Client: The site on this ArsR family transcriptional regulator is mostly helical and mixes nonpolar side chains with histidines, arginines and acids. How does a 64-residue minibinder cover the greasy parts while accommodating the polar ones?

The target is: MNTEERSKRRLDARALRGLAHPLRVRILEELAAGPATSARLAERLGENTGTVSWHLRHLAEHGFIEEEAGLGTKRERWWRRVRQQEVLATRDFADDPAAKAVADAYLRELMEVQARRVAESLAAEWTGEWLGAGSMSDWGNLRLTAAQLKALHEELTAVVERYQQAAAEPESAARPVFVQIRAMPRAGEQ

The starting binder is: SFLEEFAKKNNLTLLDAEEEEDSIVAWFTGTIDGDTYLVSIIFLKDEKTGKWYLFDASRPFKLN

This is the structural model for those sequences.
Amino acid sequence: MNTEERSKRRLDARALRGLAHPLRVRILEELAAGPATSARLAERLGENTGTVSWHLRHLAEHGFIEEEAGLGTKRERWWRRVRQQEVLATRDFADDPAAKAVADAYLRELMEVQARRVAESLAAEWTGEWLGAGSMSDWGNLRLTAAQLKALHEELTAVVERYQQAAAEPESAARPVFVQIRAMPRAGEQ
Amino acid sequence: SFLEEFAKKNNLTLLDAEEEEDSIVAWFTGTIDGDTYLVSIIFLKDEKTGKWYLFDASRPFKLN
Repeated sequence: MNTEERSKRRLDARALRGLAHPLRVRILEELAAGPATSARLAERLGENTGTVSWHLRHLAEHGFIEEEAGLGTKRERWWRRVRQQEVLATRDFADDPAAKAVADAYLRELMEVQARRVAESLAAEWTGEWLGAGSMSDWGNLRLTAAQLKALHEELTAVVERYQQAAAEPESAARPVFVQIRAMPRAGEQ
Repeated sequence: SFLEEFAKKNNLTLLDAEEEEDSIVAWFTGTIDGDTYLVSIIFLKDEKTGKWYLFDASRPFKLN
């Protein structure tokens, strides 16, 4: 049996155009917690089911989602995110202003959805072993070279990947945990 | 072309498009009060008339 090791997908301009729509970003983030039908997504997102179905088909055509085998009835199609790490390298678009604009739009939508998730977690009531389990750390500014920053990203990615592999067979007490890593140079600082 | 006429009618500039037989996903830029915005618009083909209609438009994204 093939292990469910996540493959990596480097996002090109066409892939980003498939993602750079607020509704598609929201759909993908809802599917991060598990499979869903068009009807369930439309209800959660306050959107028309036909509109959501069109966007789901578009996401599937670009390889971001696929049908979940074994969950639905013949009348209901369940969708899930493809198990892959999506890698956005902004340097790929340095010579393509149109693609860069689309990438910037995608990243802003993604950041807004992710910020909402943090706010929801902070506002929620936690008890038991989940009380205080969430963490946000601020290390201030580190003074790193570009090579040191690249190495930091690689090490952090490797740590997350180990936990993704271990989480392939989740325990009954497990719940979805989102992990966000941001390490970026300050604009305008020398 | 349909996309160029749409852009002209709405004071937009066509940036890029993904065209298929029954759907178009297009990106436009526009200017409001000196600021440039990006919007994604999806057109579908009406099977009865064969004409493109606006199916969906994203919220504008400010570029500058």

Consultant: It lays four strands and nearby loops across the site. Every structure and outcome here comes from computation, not experiment. Each round is compared with the baseline, the best design so far.

Client: Is F61I predicted to make this a better binder?

Consultant: Yes, and it becomes the baseline. In a binder loop, F61 rests on target D104, A105 and R108. Isoleucine gives up D104 but adds target P22 and E109, so its branched shape may fit better between these two parts of the site.

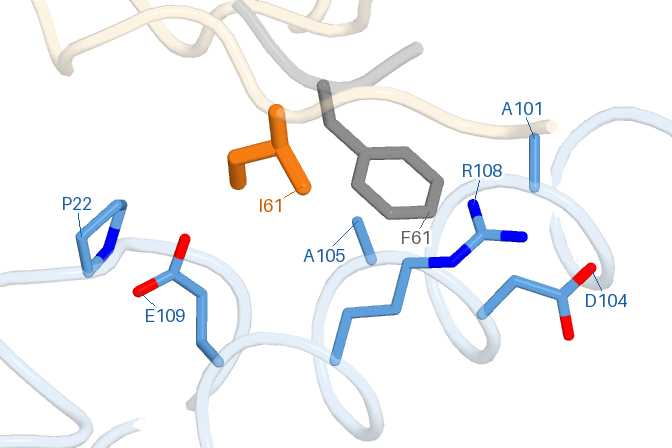
F61I near target P22, A105 and R108, with the old side chain gray, the new one orange and target residues blue. Here and below, any dashes link polar atoms that lie close in one sampled model; the discussion ignores those that don't recur across predictions.

Client: Does W27N show enhanced predicted affinity?

Consultant: No, diminished. On binder strand 2, W27 touches target R17 and V102 and hydrogen-bonds to the A20 backbone. Asparagine keeps only V102, probably covering too little surface.

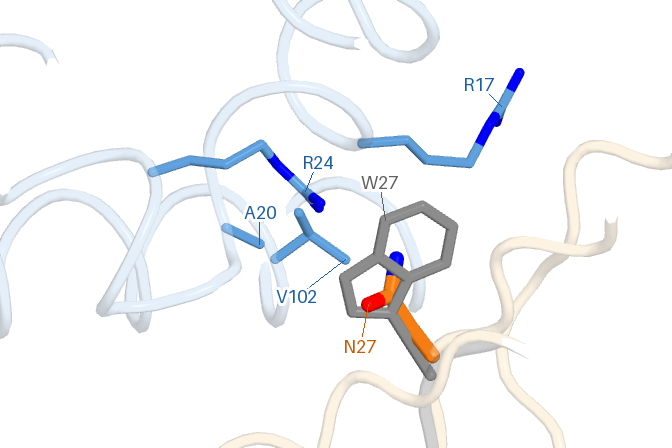
W27N near target R17, A20 and V102.

Client: Does W27F sacrifice modelled binding strength?

Consultant: No, strength improves, and the edit stays. Phenylalanine lies against target R17, A20 and V102. The tryptophan's hydrogen bond appears dispensable when another ring covers this patch.

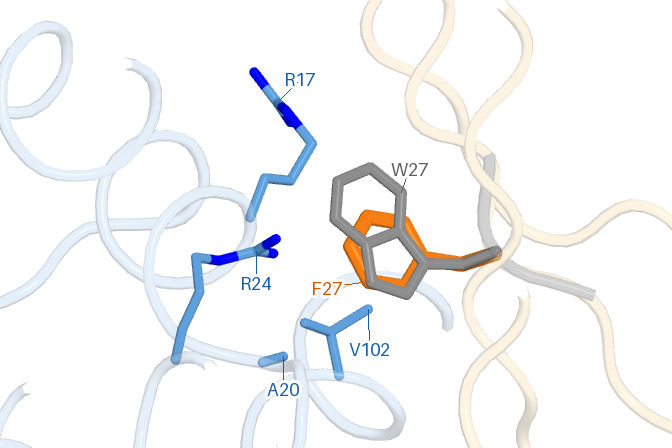
W27F near target R17, A20 and V102.

Client: Rate the prediction for I61Q with L63V: helps, hurts, or neutral?

Consultant: Hurts. Binder Q61 hydrogen-bonds to the backbone of target A105 but loses R108 and E109. In the same loop, V63 keeps target A105 and loses A101 and D104. Reduced nonpolar coverage is a plausible cause, though either edit could be responsible.

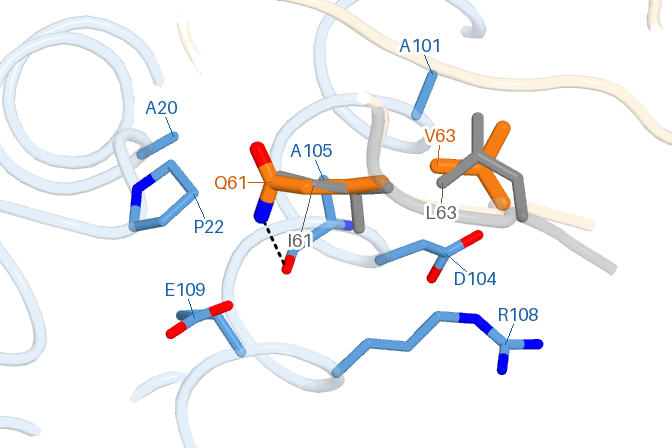
I61Q and L63V near target P22, A101, D104, A105 and R108.

Client: In which direction does L44K push predicted binding?

Consultant: Downward. Binder L44, on strand 3, sits against target W54, which lysine only grazes. That broad ring seems to prefer a nonpolar neighbor.

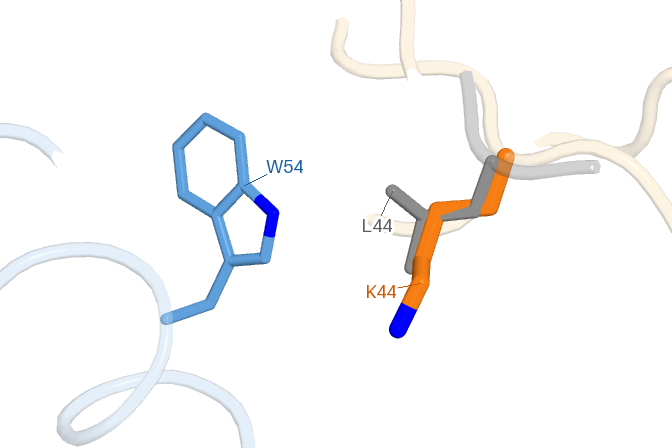
L44K beside target W54.

Client: Say E18T and K62M go in together. Expected gain, loss, or no real change?

Consultant: Loss. On binder strand 1, threonine drops E18's hydrogen bond to target H62. Binder loop position 62 bonds to target R108 through its backbone with either side chain. That points toward E18T, without isolating it.

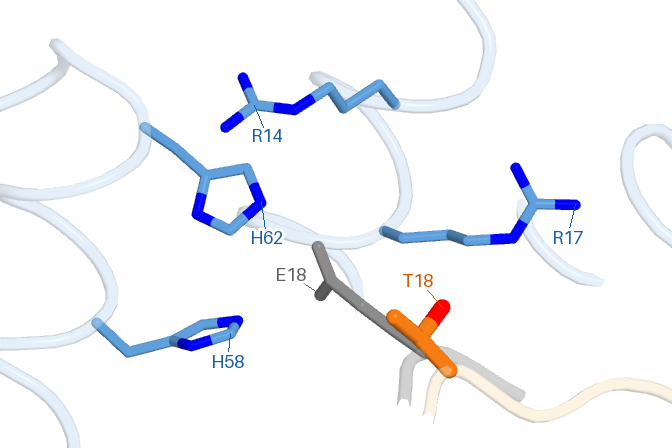
E18T near target R17 and H62.

Client: Do I42V and D56E make a better binder in the predictions?

Consultant: Yes, and both join the baseline. On binder strand 3, V42 still meets target W54. On strand 4, E56 keeps the hydrogen bond to target H21, adds one to H55 and touches T51. Binder V25 also gains target H58. Glutamate's extra reach is an appealing explanation, but the credit belongs to the pair.

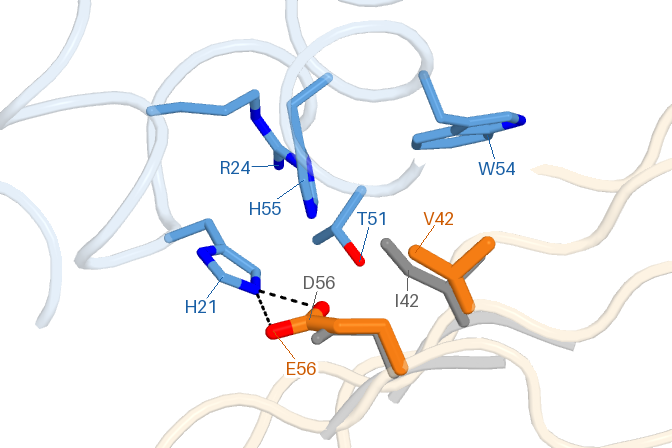
D56E and I42V near target H21, T51, W54 and H55.

Client: Does A17K enhance computed affinity over that baseline?

Consultant: No, it is comparable, so alanine stays. This strand 1 position has no steady target contact, and lysine merely brushes target R17. Contacts shift elsewhere, with no evident net benefit.

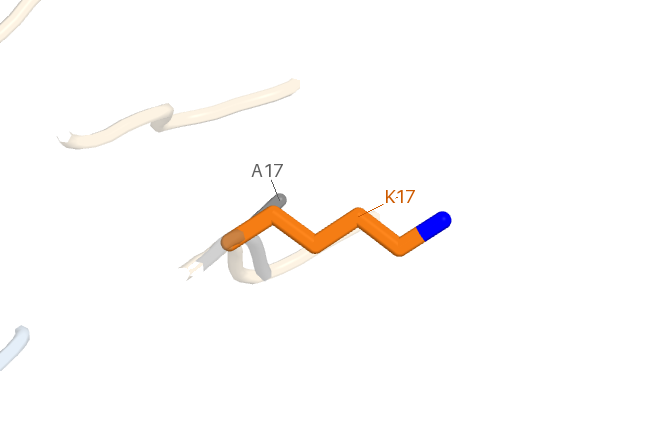
A17K, with no target residue close enough to draw.

Client: Is F27V expected to sacrifice binding strength?

Consultant: Yes, a great deal. Valine retains target V102 but loses R17 and A20. Together with the asparagine result, this suggests that binder position 27 needs a ring's breadth, and that being nonpolar is not enough.

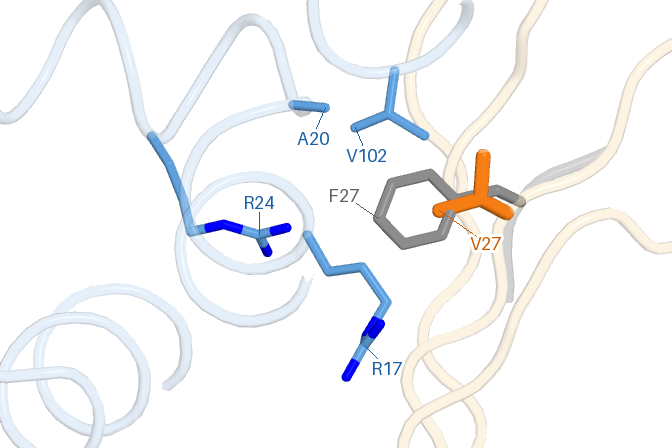
F27V near target R17, A20 and V102.

Client: How does S58L rate: helps, hurts, or neutral?

Consultant: It hurts predicted binding badly. Binder S58 sits in a loop against target H21 and P22. With leucine, the binder cannot be placed reliably, so there are no new contacts to interpret. Crowding is one possibility.

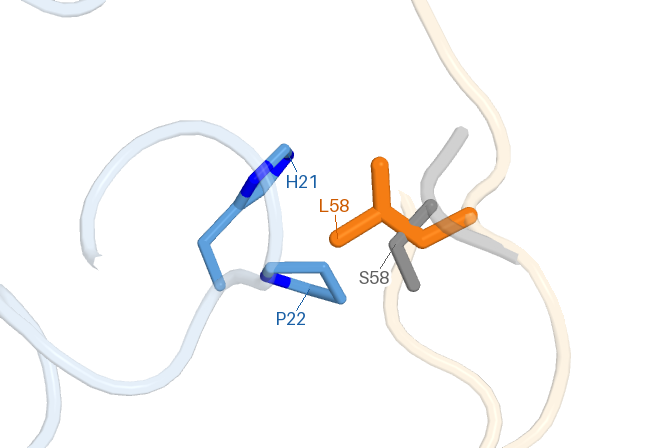
S58L near target H21 and P22.

Client: Which way does E18H push modelled binding?

Consultant: Sharply downward. Histidine leans on target R17 and loses the hydrogen bond to H62, while binder V25 loses target H58. Both replacements of binder E18 break the H62 bond, which suggests that it matters.

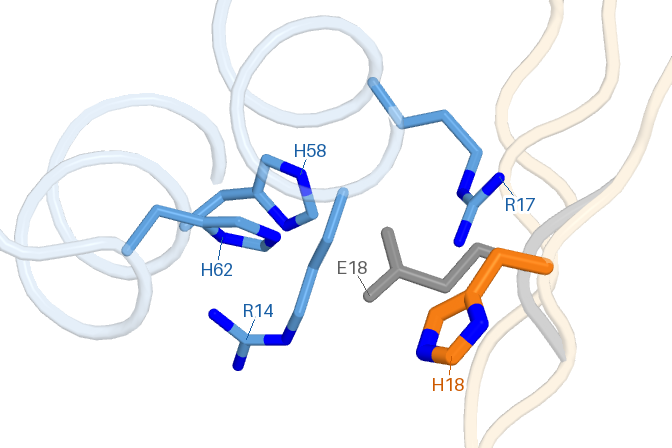
E18H near target R17, H58 and H62.

Client: Suppose the binder carries S23V and S40N. Predicted gain, loss, or no real change?

Consultant: A large loss. On strand 2, V23 makes fuller contact with target W54 than serine does. On strand 3, S40 only skims target A20 and H21, whereas N40 presses on H21 and hydrogen-bonds to R24. However, binder V25 loses both target W54 and H58. The new contacts may displace more valuable ones, though neither edit can be blamed alone.

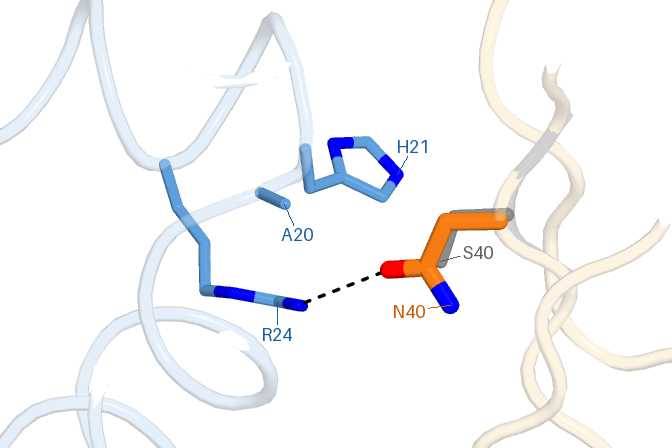
S40N near target A20, H21 and R24.

Client: Is the binder expected to be better with G30A?

Consultant: No, about the same, and glycine stays. Neither residue at this strand 2 position makes steady contact with the target.

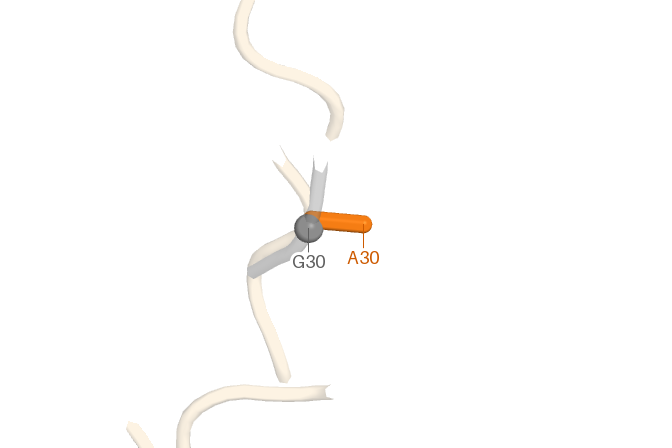
G30A, with no target residue close enough to draw.

Client: Does the V25L variant show enhanced predicted affinity?

Consultant: No, greatly diminished. On binder strand 2, V25 nestles against target W54 and H58. Leucine loses both and scarcely reaches target R17 and R24. Both side chains are nonpolar, so valine's compact shape is probably what suits this spot.

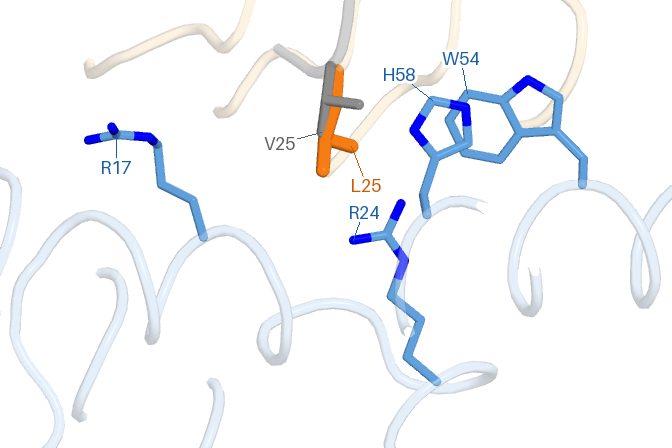
V25L near target R17, R24, W54 and H58.

Client: Does S58E sacrifice computed binding strength?

Consultant: Yes, heavily. Glutamate still touches target H21 and P22, but both it and binder E56 now lie near target E47, where like charges presumably repel. Since uncharged leucine also fares badly, size may be a problem too.

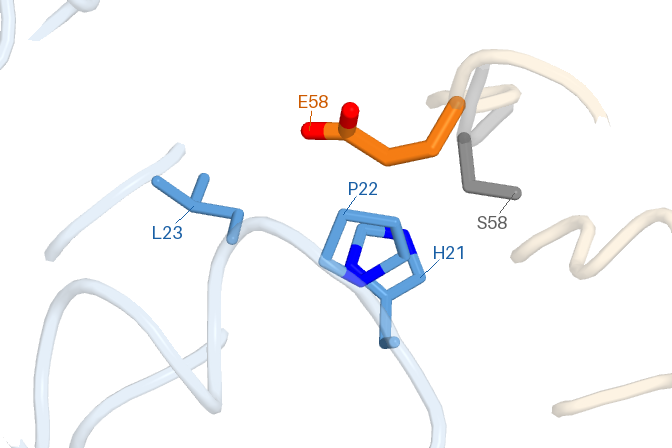
S58E near target H21, P22 and L23.

Client: Rate L38F for predicted binding: helps, hurts, or neutral?

Consultant: Helps, and it is kept. On binder strand 3, L38 contacts target V102 and A105, and phenylalanine extends that to A20. Binder F27 lets go of target V102 while binder L15 picks it up. The larger ring seems to fill out a shared nonpolar patch.

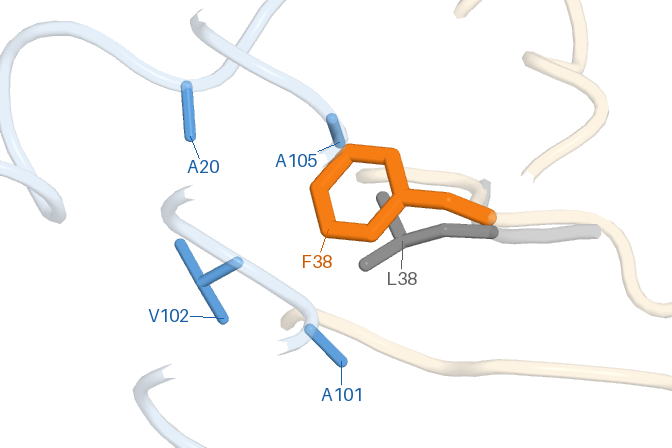
L38F near target A20, V102 and A105.

Client: Which design is best overall?

Consultant: The one carrying F61I, W27F, I42V, D56E and L38F. It is predicted to bind far better than the start, with a confidently modelled interface.

Its sequence is: SFLEEFAKKNNLTLLDAEEEEDSIVAFFTGTIDGDTYFVSIVFLKDEKTGKWYLFEASRPIKLN

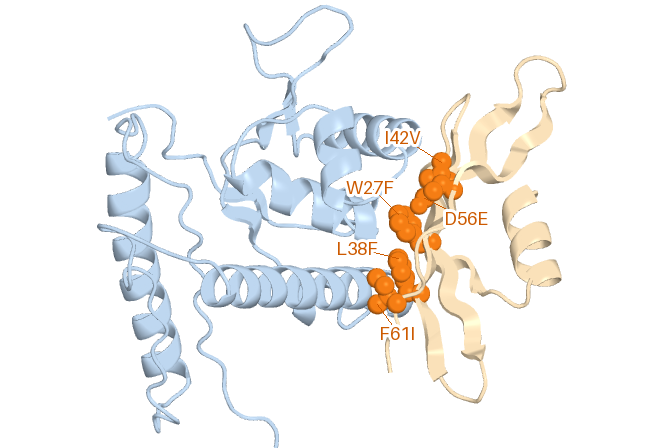
The final complex, with the target pale blue, the binder pale orange and side chains that differ from the start as orange spheres.

Client: So what does this target want from a binder?

Consultant: The predictions favor nonpolar side chains of closely matched shape. That means phenylalanines at binder positions 27 and 38 around target A20, and isoleucine at 61 between target P22 and A105. Around target W54, they favor a compact valine at binder position 25, alongside V42, L44 and F55.

Among polar contacts, they favor binder E18 reaching target H62 and, as part of a paired edit, E56 reaching target H21 and H55. Binder D16 and R59 keep salt bridges to target R17 and E109 respectively, though no round tests them.

They also favor keeping the small serine at binder position 58. They disfavor bulk or negative charge there, loss of the ring at 27, lysine at 44, leucine at 25, and new contacts that come at the cost of V25's hold on target W54.